Fitting a minibinder to GTP pyrophosphokinase

The patch of GTP pyrophosphokinase that this binder covers is made of a helix, a neighboring stretch of strand and the loops beside them. It mixes greasy side chains with charged ones and with backbone groups available for hydrogen bonding. A 70-residue minibinder lays two helices across it.

Target sequence: MVVEGVDNLMTHLARCCQPIPGDEIRGYITQGRGISVHRSDCEQLEELSLHAPERIIDTVWGSGFVGSYLLTVRVEAMERSGLLKDITTLLANEKVKVASMKSRSDYKRQIIIMDFDLEVNNVEALARVSKRIEQIKDVMLVKRLG

Starting binder: NVAALIRAIEKQIEILEQQLEWRKDYLKWFEEMAKKNPAYRFIAEEVKKLIRRIRRRLRKLRRLLKALEA

Predicted complex (target, then binder):
């Protein structure tokens, strides 16, 4: 993480917007001398900038960011035989790890809503996987939360 | 009319019973996969919750149907 041209500062990724490599980002200086990294379009960051604009700093992804990043993707679909197997098989084939899942039924719309916590490398990988999930039969919506 | 309501409830019960069978198959699959790869444990536990919720809804609909047919 590179903050104002300085590398290796104490930074952490904000839970509210879960930024990943490829996202446009900005930093917020916390009370503990750490820097909270947010997506530039994060609503919580916007609120912070209104109250403490002096704590908002320019941030870019540093070089050598390798590994997996956690974020949540919501899938809305008509439930059918094999749906969950098709989704999880696709994720395994793309080498995307599922860290957790939450789900519920929406009986008014007659759909199942599944929130997957996924580990992806960057925005390009997220976009590819999301598009492939959208192509699965009976999937109606795939969107990133945050 | 009561007859139309009864038919609608019967249809919903059929749909939910089919969904329940699908969810039971998911549970068997993910419980077996979780033995080999613990990452599937979270999915199996979530499927268990989905099964409990649909069973609760089926009980409510069956009680309503019985009351309407009495």
């Amino acid at each position: 993480m590179v903050v104002e041209g300085v590398d290796n500062l104490m930074t952490h990724l904000a839970r509210c917007c879960q930024p990943i490599p490829g996202d446009e980002i900005r930093g917020y200086i916390t009370q503990g001398r750490g820097i909270s990294v947010h997506r530039s379009d994060c609503e919580q960051l916007e609120e912070l900038s209104l109250h403490a604009p002096e704590r908002i700093i320019d941030t870019v992804w540093g070089s050598g960011f390798v590994g997996s990043y956690l974020l949540t993707v919501r899938v809305e679909a008509m439930e059918r035989s094999g749906l969950l197997k098709d989704i999880t098989t696709l994720l395994a084939n793309e080498k995307v790890k599922v860290a957790s899942m939450k789900s519920r039924s929406d009986y008014k719309r007659q759909i199942i809503i599944m929130d997957f916590d996924l580990e992806v490398n960057n925005v390009e990988a997220l976009a590819r996987v999301s598009k492939r999930i959208e192509q699965i039969k009976d999937v109606m919506l795939v969107k990133r939360l945050g | 009319n009561v007859a139309a309501l009864i038919r609608a409830i019967e249809k919903q019960i059929e749909i939910l019973e089919q969904q329940l069978e699908w969810r039971k198959d998911y549970l068997k699959w993910f419980e077996e996969m979780a033995k080999k790869n613990p990452a599937y444990r979270f999915i199996a536990e979530e499927v268990k919750k989905l099964i409990r919720r649909i069973r609760r809804r089926l009980r409510k609909l069956r009680r309503l149907l019985k009351a309407l047919e009495a």

At the start, the binder's first helix mainly covers the target's Glu79 to Gly82 loop and the helix that follows. Its second helix runs along the strand around target Met101 and Ser103, and both reach target Tyr107. All structures and binding effects here, however believable, are computed rather than measured.

Trial 1. If Arg57Leu is introduced into the binder, binding is predicted to weaken sharply. Arg57, on the second helix, rests against target Tyr107, and with leucine there is no reliable bound arrangement. The shorter side chain may miss the ring, and it lacks the positive charge that suits an aromatic face. Arg57 stays.

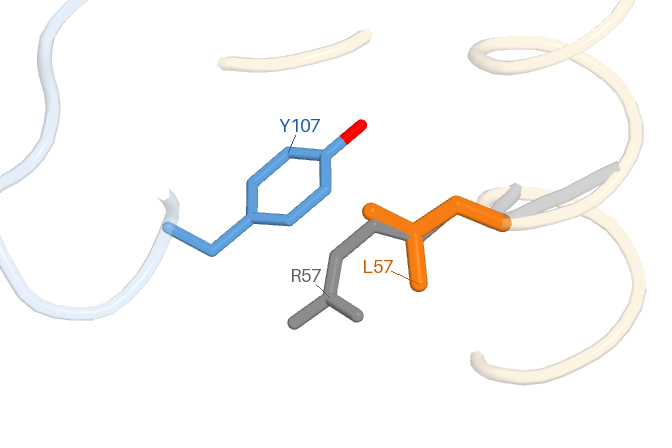
Arg57Leu overlaid on the earlier pose beside target Tyr107, with the old side chain in gray, the new one in orange and the target in blue. These views use one predicted model apiece and draw its polar contacts as dashes; the text goes by what most predictions agree on, which may be fewer bonds.

Trial 2. With Glu46Arg, the binder is likely much looser than the best design so far. Glu46, on the second helix, lies against target Met101 and Lys102 and hydrogen bonds to the backbone and side chain of Ser103. The variant finds no convincing fit, plausibly because arginine cannot accept those bonds and brings positive charge near a lysine.

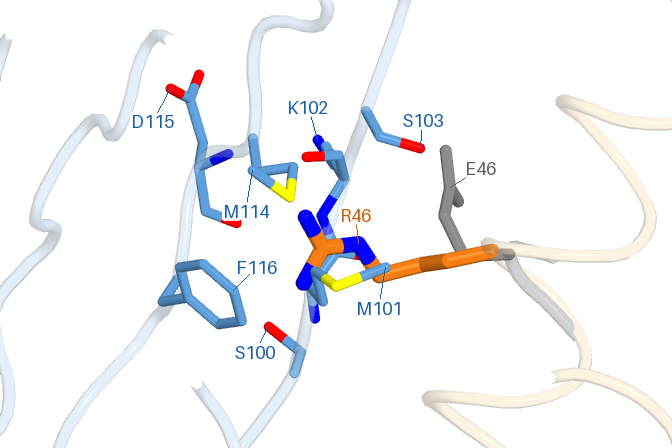
Glu46Arg overlaid on the earlier pose, with target residues including Met101, Lys102 and Ser103.

Trial 3. Following Arg23Phe, predicted binding is greatly reduced. Arg23, on the first helix, forms a salt bridge with target Glu79 and a hydrogen bond with Ser105. Phenylalanine can make neither, which may be why the binder's placement becomes uncertain.

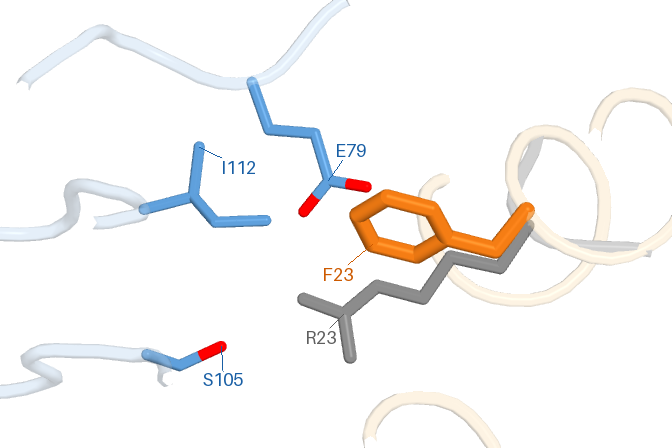
Arg23Phe overlaid on the earlier pose, near target Glu79, Ser105 and Ile112.

Trial 4. If Arg23Gln and Tyr40Val go in together, binding is expected to fall steeply. Glutamine is polar but has no charge to pair with target Glu79, while Tyr40, on the second helix, only grazes target Ala92 to begin with. No clear pose emerges, and the effects of the two changes cannot be separated.

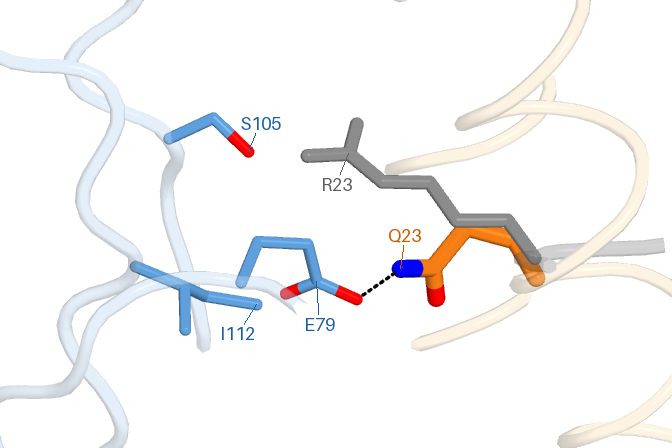
Arg23Gln with target Glu79, Ser105 and Ile112.

Trial 5. The Val47Asn variant is predicted to bind far more loosely than the best design so far. Val47, on the second helix, only brushes target Leu84, so its contacts hardly explain why the variant has no dependable pose. Asparagine may disturb the binder's own helix or core.

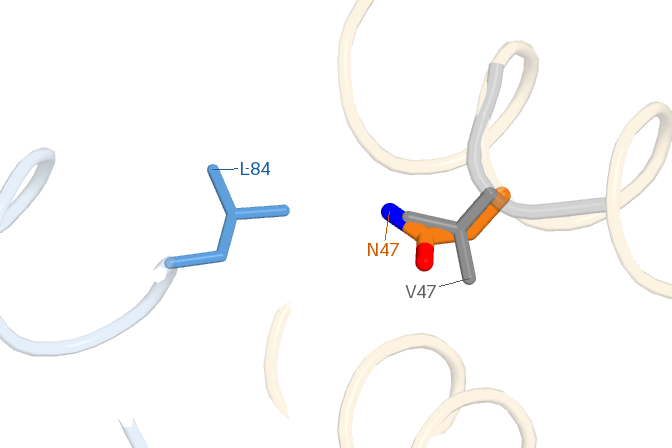
Val47Asn beside target Leu84.

Trial 6. Following Glu46Ser, modelled binding drops sharply and the binder has no settled position. Serine can hydrogen bond, but it is probably too short to reach target Ser103 or lie along Met101 and Lys102 as glutamate does. The starting design remains the best so far.

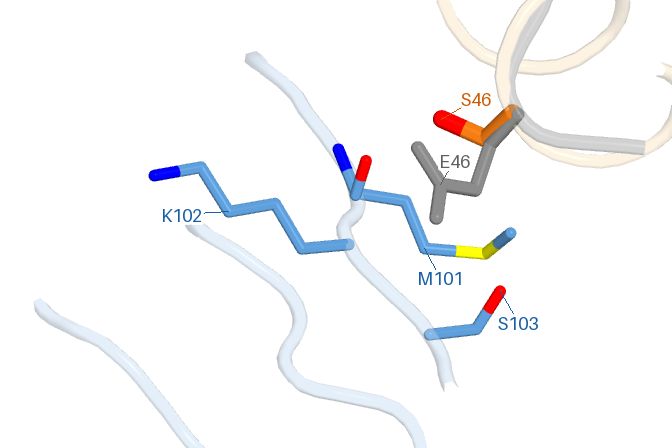
Glu46Ser overlaid on the earlier pose, with target Met101, Lys102 and Ser103.

Trial 7. If Leu50Asp is introduced, binding is predicted to improve. On the second helix, Leu50 presses on target Ser103, whereas aspartate just skims Ser105 and Tyr107. Binder Ile15 now meets target Gln110, and binder Tyr26 gains hydrogen bonds to the backbone of Gly82 and Leu84. Meanwhile, target Ser103 loses its side-chain bond to Glu46 and its backbone bond to Arg53 of the binder. The benefit may come from a small resettling of the interface, since aspartate itself touches so little. The change is kept.

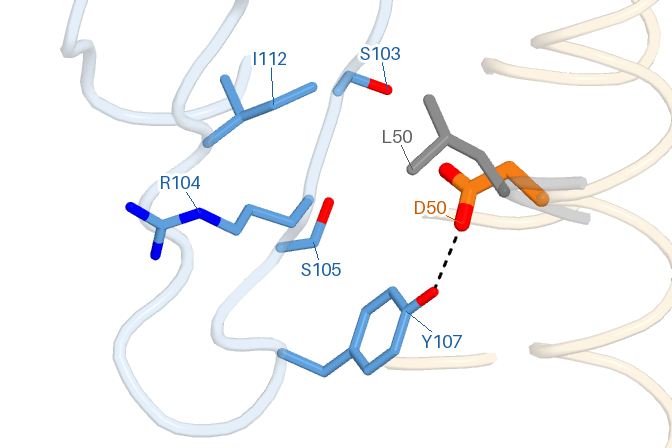
Leu50Asp with target residues including Ser103, Ser105 and Tyr107.

Trial 8. With Tyr26His, the computed grip is much weaker than that of the best design so far. Tyr26, on the first helix, nestles against target Gly82, Leu84 and Lys85 and hydrogen bonds to the backbone where loop turns into helix. Histidine is shorter and probably cannot reproduce that fit, and the variant cannot be placed reliably.

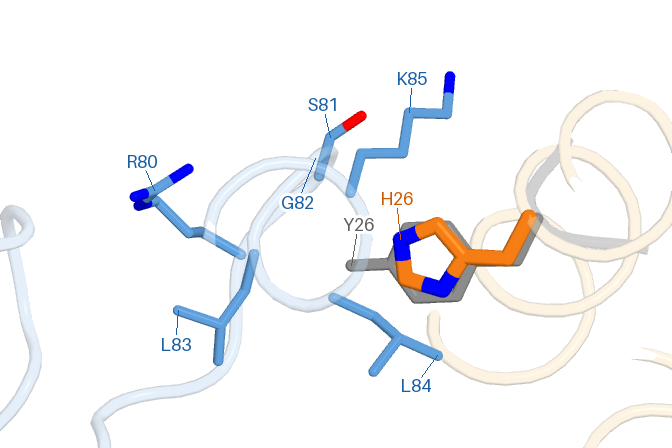
Tyr26His with the target stretch from Arg80 to Lys85.

Trial 9. Following Gln19Leu, predicted binding is enhanced. Gln19, on the first helix, contacts target Tyr107, and leucine keeps that contact while also leaning on Glu79. A nonpolar side chain plausibly suits the ring and the glutamate's carbon stem. Binder Tyr26 gives up its bond to the target Gly82 backbone, but the change is carried forward.

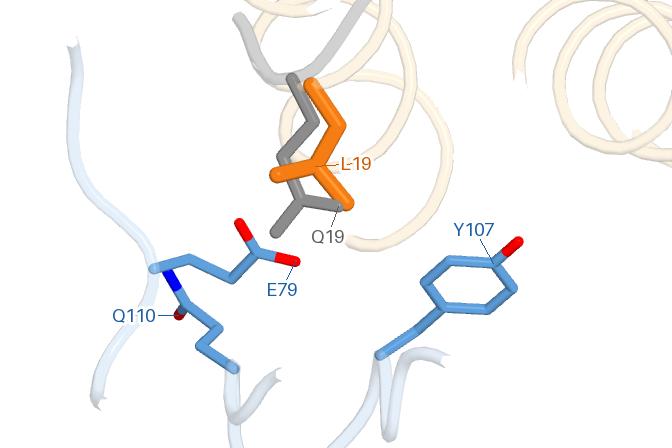
Gln19Leu with target Glu79, Tyr107 and Gln110.

Trial 10. If Trp29Tyr and Asp50Met are introduced together, binding is expected to strengthen. On the first helix, tyrosine lies against target Lys85 just as tryptophan does. Methionine trades light contact with target Ser105 and Tyr107 for light contact with Met101, Ser103 and Ile112. Elsewhere, binder Phe30 reaches Lys85, Glu46 settles against Ser103, and Arg53 hydrogen bonds to that serine. Binder Arg23 loses its bond to Ser105, and binder Asp25 its salt bridge to Lys85. Both changes are kept, though neither can be credited alone.

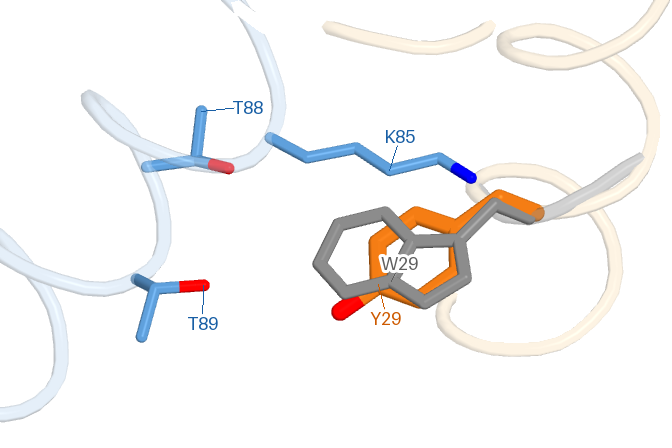
Trp29Tyr with target Lys85, Thr88 and Thr89.

Trial 11. With Gln18Arg, the binder is predicted to be on par with the best design so far. Neither side chain makes lasting contact with the target from this spot on the first helix, which probably explains the indifference. Gln18 stays.

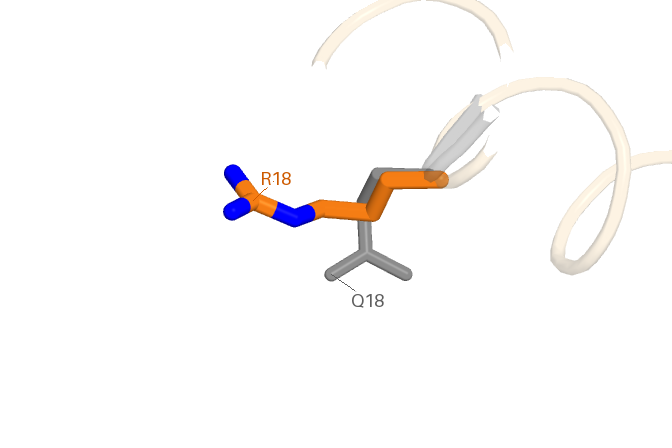
Gln18Arg, with no target residue close enough to draw.

Trial 12. Following Ile15Ala and Phe30Arg, both on the first helix, computed binding is greatly reduced and no trustworthy pose remains. Ile15 touches target Gln110, and Phe30 covers Leu84, Lys85 and Thr88. Alanine offers less surface, and arginine puts a positive charge beside a lysine, so either could be responsible.

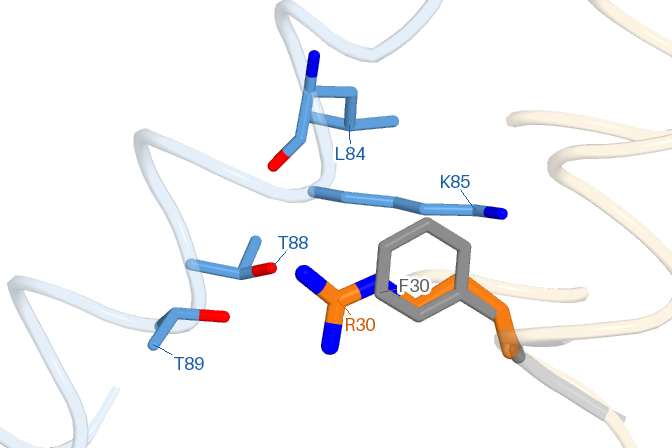
Phe30Arg overlaid on the earlier pose, with target Leu84, Lys85, Thr88 and Thr89.

Trial 13. If Ile43Gln and Glu46Val are introduced, binding is predicted to weaken severely. Ile43, on the second helix, sits on target Leu84, Thr88 and Met101, while Glu46 bonds to Ser103. The pair puts a polar group on a largely greasy patch and a greasy group where hydrogen bonds form. Either mismatch could explain the lack of a clear fit.

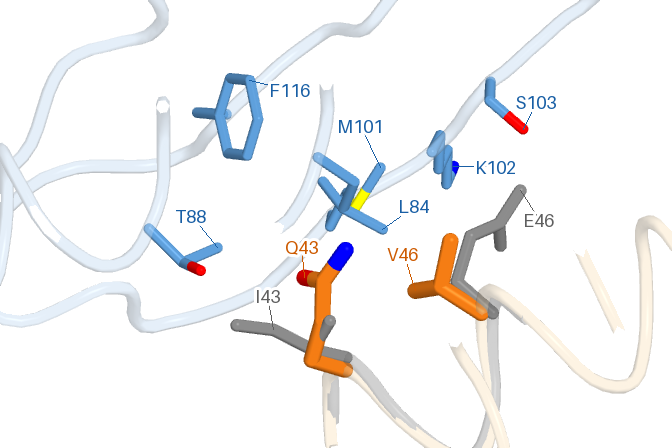
Ile43Gln and Glu46Val overlaid on the earlier pose, with target residues including Leu84, Thr88, Met101 and Ser103.

Trial 14. With Trp22Thr and Glu46Tyr, the modelled binder is far looser than the best design so far, and its position is uncertain. Trp22, on the first helix, spreads over target Glu79, Arg80 and Ser81, an area threonine is probably too small to cover. Tyrosine may also be too bulky for glutamate's place by target Ser103.

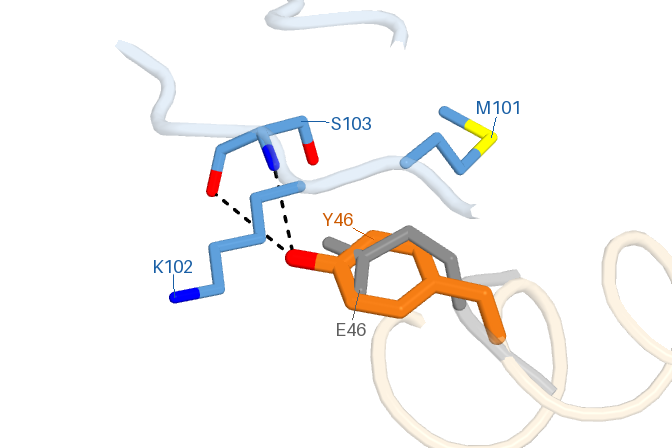
Glu46Tyr with target Met101, Lys102 and Ser103.

Trial 15. Following Arg23Leu, predicted binding falls a long way. The salt bridge to target Glu79 disappears, and the binder takes a different pose in which leucine meets target Met10. Together with the phenylalanine result, this suggests that the charge pair helps position the binder.

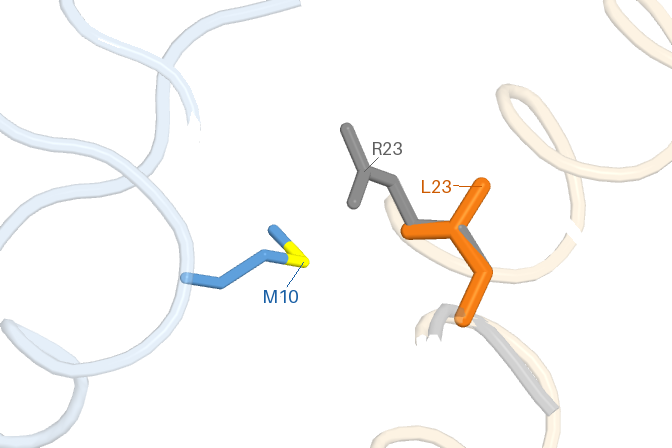
Arg23Leu beside target Met10, with the old binder overlaid on the new pose.

Trial 16. If Arg23Gln and Tyr26Phe are combined, binding is expected to be much weaker. Glutamine removes the charge facing target Glu79, and phenylalanine keeps the ring but lacks the hydroxyl for bonding to the backbone of target Arg80, Leu83 and Leu84. The variant has no well-defined pose, and the hydroxyl's share in that is unknown.

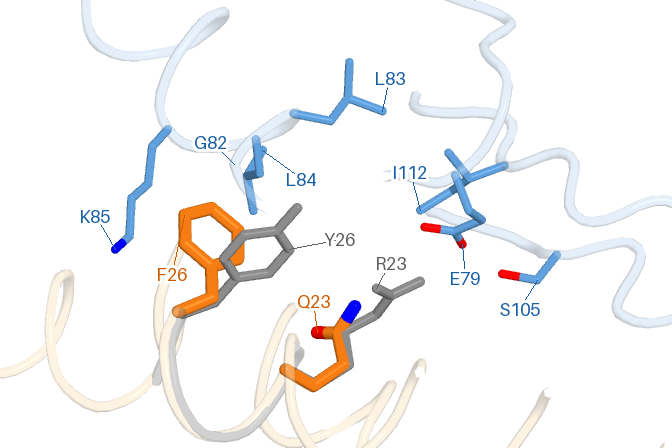
Tyr26Phe and Arg23Gln overlaid on the earlier pose, with target residues including Glu79, Leu83 and Leu84.

Trial 17. With Tyr29Glu, the binder is predicted to hold far less tightly than the best design so far. Glutamate keeps the contact with target Lys85 and even adds a salt bridge, but binder Tyr26 and Phe30 both lose touch with that lysine. An exposed charge pair is apparently a poor trade for aromatic rings around the lysine's long stem. Tyr29 stays.

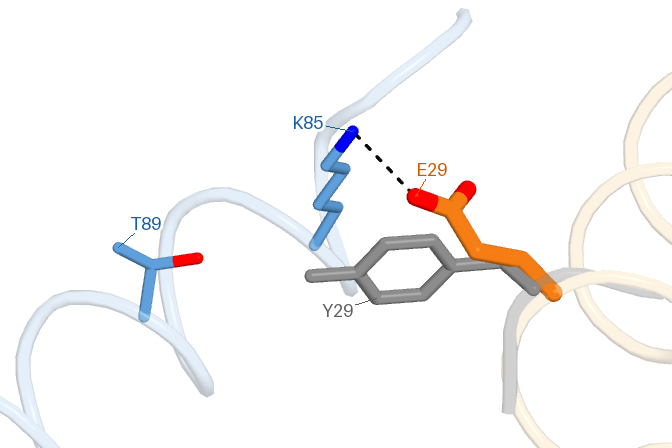
Tyr29Glu with target Lys85 and Thr89.

The best design overall comes from trial 10. It carries Gln19Leu, Trp29Tyr and Leu50Met, the last reached by way of aspartate. It is predicted to bind far better than the start, with a confidently modelled interface.

Final binder: NVAALIRAIEKQIEILEQLLEWRKDYLKYFEEMAKKNPAYRFIAEEVKKMIRRIRRRLRKLRRLLKALEA

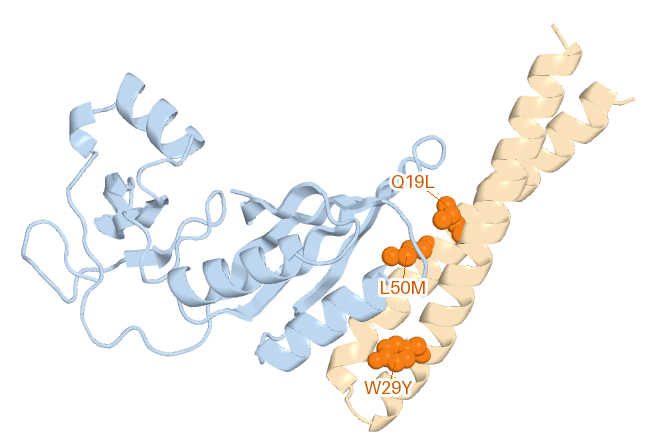
The final complex, with the target in pale blue, the binder in pale orange and the side chains that differ from the start as orange spheres.

So what does this target want? On the binder's first helix, the predictions favor arginine at 23 to pair with target Glu79, and tyrosine at 26 to bond with the backbone at the start of the target helix. They also favor leucine at 19 against target Glu79 and Tyr107, and an aromatic ring at 29 against Lys85. Binder Trp22 and Phe30 add broad contact, though they are only changed in pairs with other positions.

On the second helix, the predictions favor glutamate at 46 for hydrogen bonds to target Ser103, arginine at 57 against Tyr107, valine at 47 and probably a nonpolar side chain at 43 over Leu84 and Met101. Binder positions 18 and 50 appear more forgiving. The changes to avoid are those that shorten or neutralize the polar anchors, put polar groups at 43 or 47, or give up aromatic packing around target Lys85 for a salt bridge.